Client: The target is a Pseudomonadota restriction endonuclease type IV Mrr domain-containing protein.

Target sequence: MKIEDLNYNAFSERELKPYSKRAPDFSGRFIRWFLENIYRLEEIDADDACVDAKHDKGVDAIYVDDVAETVYIIQAKTKIKDSAEFGDTEIKEFFGTLQQFDSKNKIDEVYSETKNDKLKQTIARTGLASKVDSGYDVLGIFISNARANDDAKAILAKLPKIKHL

Starting minibinder: MYFNIVAVLSRPGDPDDRTASVSLEKTGNRIYVSIYLYDKDDGEWRFVYSYGDDDDDVDFIFLIARIILIAFARRRRRRRR

This is the structural model for those sequences.
Amino acid sequence: MKIEDLNYNAFSERELKPYSKRAPDFSGRFIRWFLENIYRLEEIDADDACVDAKHDKGVDAIYVDDVAETVYIIQAKTKIKDSAEFGDTEIKEFFGTLQQFDSKNKIDEVYSETKNDKLKQTIARTGLASKVDSGYDVLGIFISNARANDDAKAILAKLPKIKHL
Amino acid sequence: MYFNIVAVLSRPGDPDDRTASVSLEKTGNRIYVSIYLYDKDDGEWRFVYSYGDDDDDVDFIFLIARIILIAFARRRRRRRR
């Protein structure tokens, strides 16, 4: 991919084209692309990890790697135009979302409160709460195709000192 | 177009997180790549680099991001002592 192709339309039509039948929108295709190309998941595992885009807890994918004893909590903020931005609000939401998965008790609360059937099923299917309680690492991943605005850049520059905000 | 990844690794019983960010930003004819790594034991590491030309291939940057995130995600920290 060339620098000149680093835009929404070219990425959507070329890089995400293989995902067009596996997800209905850019966000779902982008998450699957990320899981397969960065974390090298097989197609079935990438599809199973996705929690469907219409949920209200901010979690877009959950994957458990039992070999690495690591839980992945993934949030995506995707935009359909190249001038779109995300700010410190989105980063703070990401930290808040990640904190909901850092203990068995918090995961049990998410399980009991969520109205997203796929999220509830995924928490149960993976044994997420018991695995975190047994000592699995929690790896939060935020991905975006949007520009970080000045507020987002400021909070990202402080990232080592704002780990639990 | 932009590309931003933020990673936070939390370990049971460890109050300190291990964090990383990878940012790709096109500004004018230049691409800026910022890589940030933080681990309490290894310290803070920052890499900022740029290159520019609309014909330049960006696949190398995605390869670097993959290598860093795979190492970040799969590395098990040895216990001290």

Consultant: All structures and outcomes here are computed predictions about the interface, not measurements.

Client: What about binder edits Phe3→Leu/Val8→Met?

Consultant: Phe3 rests against target Phe30 and Trp33, Val8 against target Phe94 and Leu98. The calculation disfavors this candidate. It cannot be placed reliably on the target, so contacts offer no explanation.

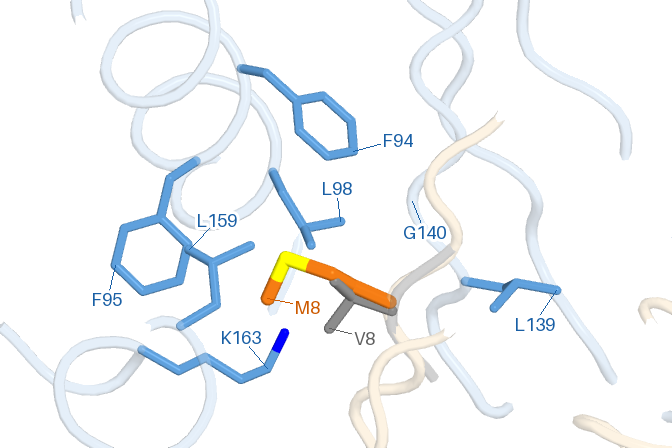
Val8→Met near target Phe94 and Leu98, with the old side chain gray, the new orange and target residues blue. Dashes in these pictures mark polar contacts in a single prediction; the text goes by what most predictions agree on, which may be fewer bonds.

Client: And Val6→Ile/Ser10→Arg?

Consultant: Val6 touches target Phe142 and Leu156; Ser10 pairs backbones with target Val138. The modelled interface improves, making this the reference. Ile6 adds target Phe86, while Arg10 meets target Leu98 and forms a salt bridge with Asp102. Either longer side chain may help by reaching farther while preserving backbone pairing.

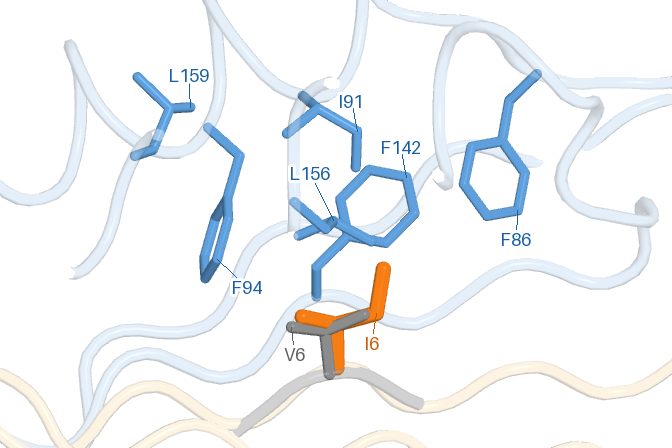
Val6→Ile among target Phe86, Phe142 and Leu156.

Client: How does Phe3→Ala/Asp56→Glu fare?

Consultant: Phe3 contacts target Phe30 and Trp33; Asp56 shares a backbone hydrogen bond with target Ile3. The candidate is far inferior by the score. Ala3 only grazes target Ser144, and Glu56 has no lasting partner. Both losses plausibly matter.

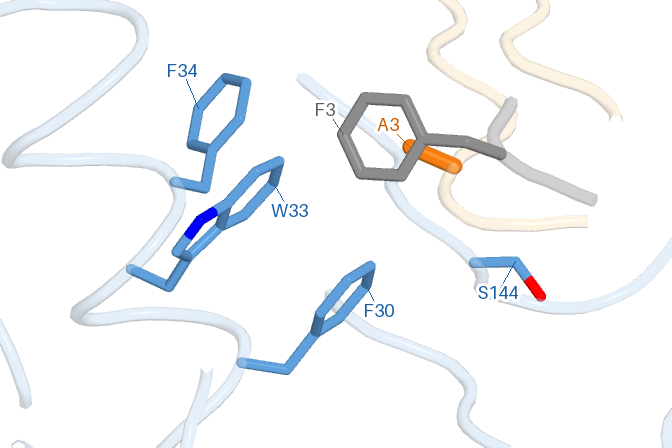
Phe3→Ala beside target Phe30 and Trp33.

Client: What happens with Asp16→Glu/Arg77→Ala?

Consultant: Neither loop residue consistently touches the target. The predicted effect is positive, and both edits are kept. Glu16 brushes target Pro160 and His164, Ala77 stays free, and binder Arg10 and Asp14 pick up His164. Any benefit may be indirect.

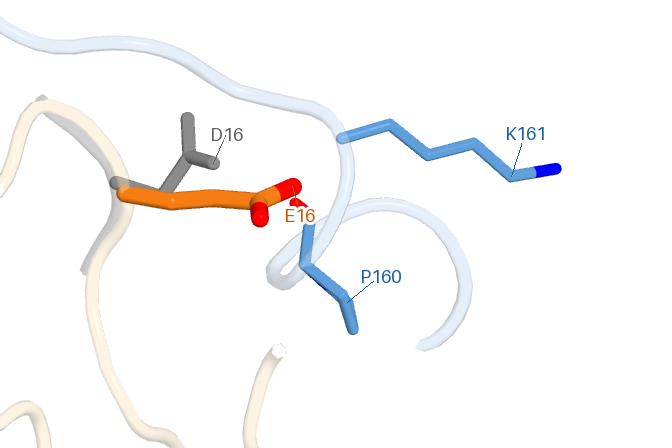
Asp16→Glu near target Pro160 and Lys161.

Client: What of Val8→Met/Leu63→Arg?

Consultant: Val8 sits against target Phe94, Phe95 and Leu98; helical Leu63 makes no stable target contact. The modelled interface deteriorates. Met8 trades target Phe95 for Leu159, and Arg63 finds no partner. Methionine may fit poorly, or arginine may unsettle the helix.

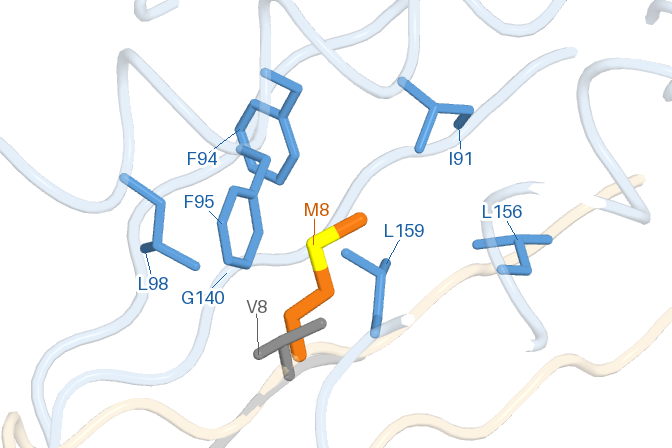
Val8→Met among target Phe94, Phe95 and Leu159.

Client: And Ile5→Leu/Leu9→Gln/Leu69→Val?

Consultant: Ile5 touches target Phe34 and Ile143, Leu9 target Asp137 and Leu139, and Leu69 target Tyr39. This is expected to reduce affinity sharply. Leu5 and Val69 keep those partners, but Gln9 merely skims the target strand. Lost hydrophobic packing there is a plausible cause, though not isolated.

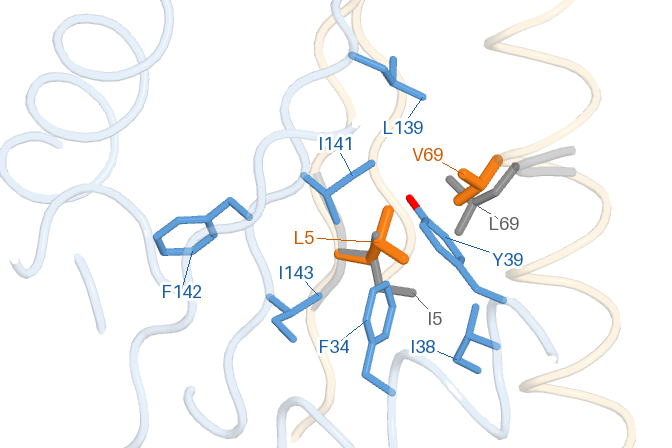
Ile5→Leu/Leu69→Val near target Phe34, Tyr39 and Ile143.

Client: How about Val8→Met/Asp39→Leu?

Consultant: Val8 occupies the target's Phe94 patch; Asp39, in the third strand, has no regular target partner. The calculation strongly disfavors the pair. Met8 loses Phe94, Leu39 adds nothing, and binder Pro12 and Asp14 lose contacts, suggesting that their loop shifts.

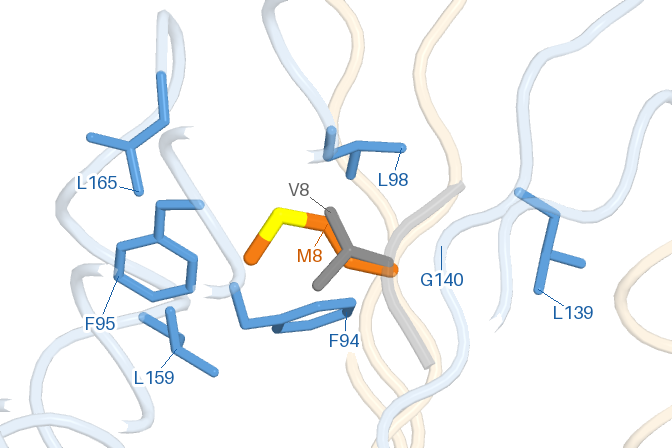
Val8→Met beside target Phe94, Phe95 and Leu98.

Client: What does Arg10→Ser/Asp56→Met do?

Consultant: Arg10 engages target Leu98, Asp102, Val138 and His164; Asp56 holds target Ile3. The predicted effect is strongly negative. Ser10 bonds to target Val138 and Lys163 but lacks arginine's packing and salt bridge. Met56 touches Ile3 without the backbone bond. Either loss could contribute.

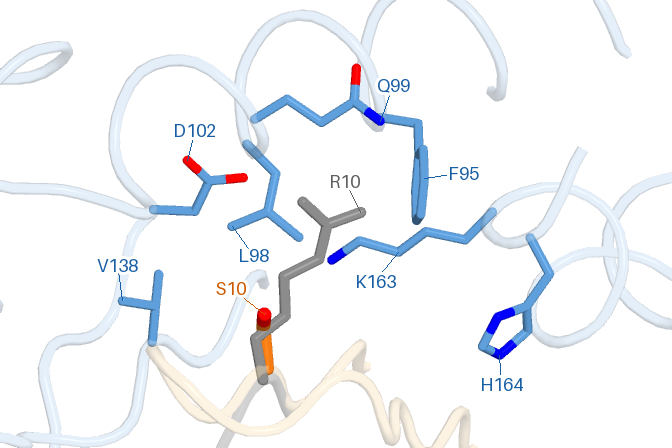
Arg10→Ser near target Leu98, Asp102 and Lys163.

Client: And Arg11→Leu/Lys26→Tyr/Ile31→Val?

Consultant: Arg11 lies against target Asp137, Lys26 against target Ile3, and Ile31 against target Ile3 and Leu6. The modelled interface deteriorates greatly. Leu11 keeps Asp137, while Tyr26 gains Leu6 and Val31 loses it. That exchange hardly explains the drop, though lost contacts with target His164 may contribute.

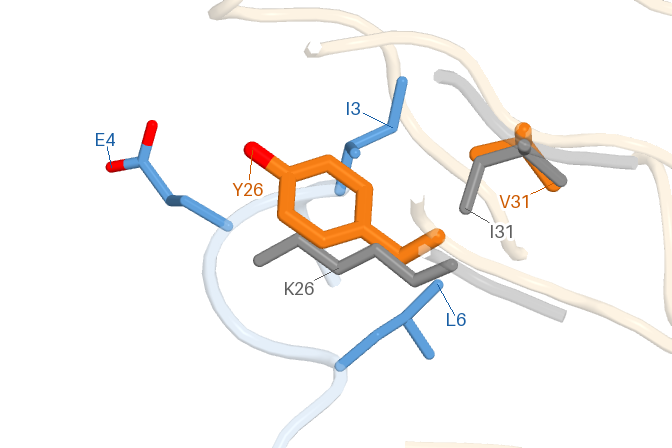
Lys26→Tyr/Ile31→Val beside target Ile3 and Leu6.

Client: What about Val8→Tyr/Asp54→His?

Consultant: Val8 meets target Phe94, Phe95 and Leu98; loop residue Asp54 grazes target Glu4. By the score, this is inferior. Tyr8 loses Phe94, and His54 only brushes target Ile3 and Glu4. Tyrosine may be too bulky here.

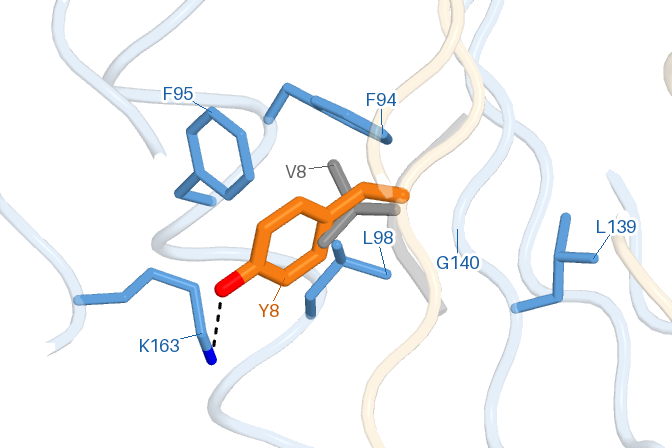
Val8→Tyr among target Phe94, Phe95 and Leu98.

Client: How does Ile5→Leu/Pro12→Lys/Lys40→Pro compare?

Consultant: Ile5 contacts target Phe34 and Ile143, Pro12 target Gly135 through Asp137, and Lys40 nothing steadily on the target. The candidate is superior by the score and becomes the reference. Leu5 keeps its partners, Lys12 grazes target Asp133, and Pro40 stays unengaged. Binder Phe3 gains target Ile38; Arg11 forms a salt bridge with target Asp137 as Arg10 loses its own. Altered loop flexibility might help, but no single edit can be credited.

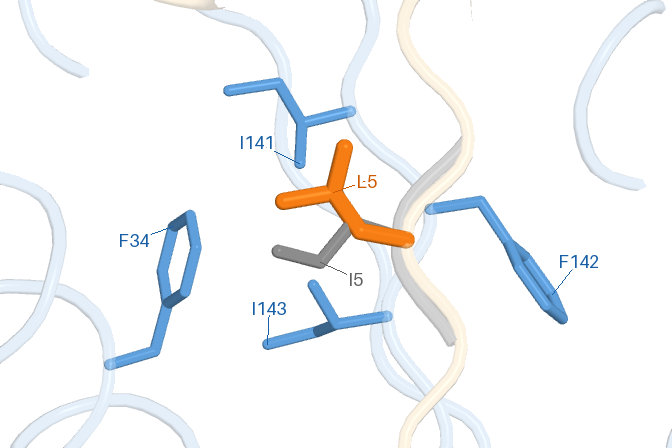
Ile5→Leu near target Phe34 and Ile143.

Client: And Val8→Met/Asp56→Val?

Consultant: Val8 rests on the target's Phe94 patch, and Asp56 pairs backbones with target Ile3. These edits are expected to reduce affinity. Met8 keeps its partners and adds target Pro160, but Val56 scarcely reaches Ile3. The missing backbone bond may outweigh the added packing.

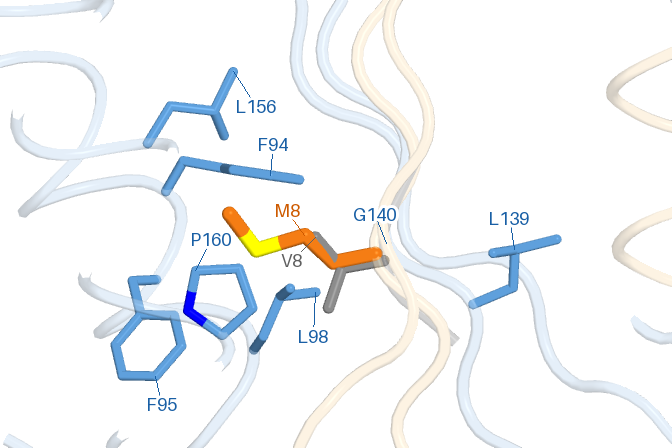
Val8→Met near target Phe94, Leu98 and Pro160.

Client: What comes of Asp53→Phe/Asp59→Phe?

Consultant: Asp53 lightly touches target Ile3; helical Asp59 hydrogen-bonds to the backbone of target Met1. The predicted effect is negative. Neither phenylalanine settles on the target, so a polar bond seems sacrificed without compensating packing.

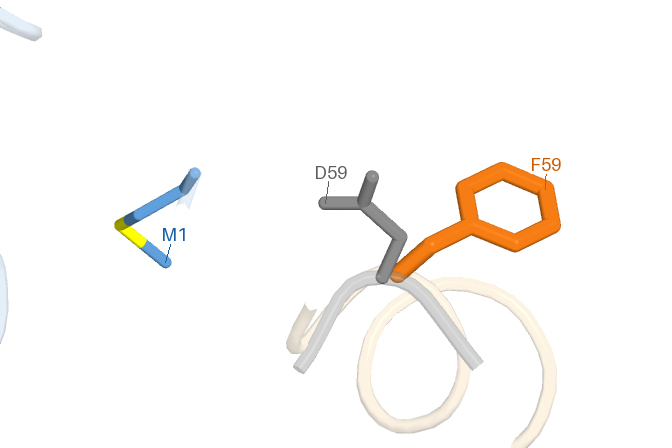
Asp59→Phe beside target Met1.

Client: What about Ile31→Leu/Ile70→Glu?

Consultant: Ile31 meets target Ile3 and Leu6; helical Ile70 has no consistent target contact. The calculation disfavors this. Leu31 retains those partners and Glu70 gains none, while binder Leu69 loses target Phe34. The new charge might disturb the helix.

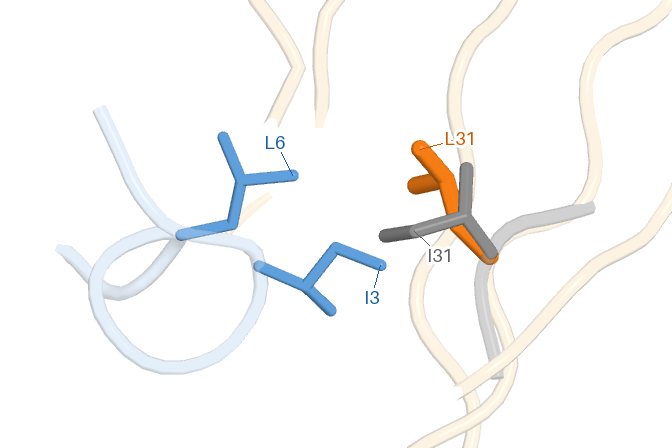
Ile31→Leu against target Ile3 and Leu6.

Client: And Val8→Met/Asp59→Thr?

Consultant: Val8 touches target Phe94, Phe95 and Leu98; Asp59 bonds to target Met1. The modelled interface deteriorates. Thr59 preserves that bond, while Met8 exchanges target Leu98 for Pro160. Poorer fit at position 8 is plausible, though the lost charge could also matter.

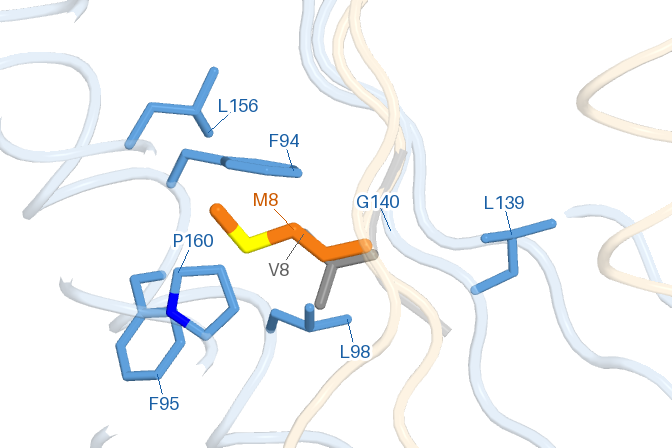
Val8→Met among target Phe95, Leu98 and Pro160.

Client: Which design is best overall?

Consultant: The reference carrying Ile5→Leu/Val6→Ile/Ser10→Arg/Pro12→Lys/Asp16→Glu/Lys40→Pro/Arg77→Ala. It is far superior to the start by the score, and its interface is confidently predicted.

Final sequence: MYFNLIAVLRRKGDPEDRTASVSLEKTGNRIYVSIYLYDPDDGEWRFVYSYGDDDDDVDFIFLIARIILIAFARRRARRRR

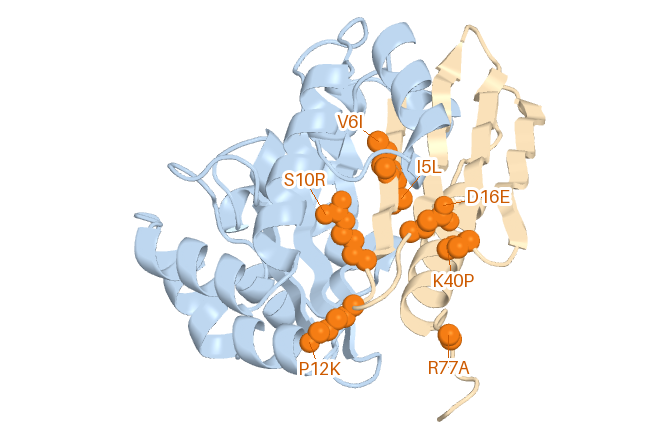
The final complex, target pale blue and binder pale orange, with side chains that differ from the start as orange spheres.

Client: What does this target want from a binder?

Consultant: The predictions favor a first strand that pairs backbones with the target from Val138 to Asn145 and presents hydrophobic side chains. That means aromatic Phe3 against target Phe30 and Trp33, Leu5 against target Phe34, Ile6 against target Phe142, compact Val8 against target Phe94 and Leu98, and Leu9 against target Leu139. They also favor arginines at binder positions 10 and 11, near target Asp102 and Asp137, although those salt bridges come and go. Binder Ile31, Asp56 and Asp59 hold the target's N-terminus through packing and hydrogen bonds.

The calculation disfavors candidates that shrink binder Phe3, enlarge Val8, make Leu9 polar, or replace Asp56 or Asp59. Those edits always come with others, so each caution is an inference, with the most consistent support for keeping position 8 small.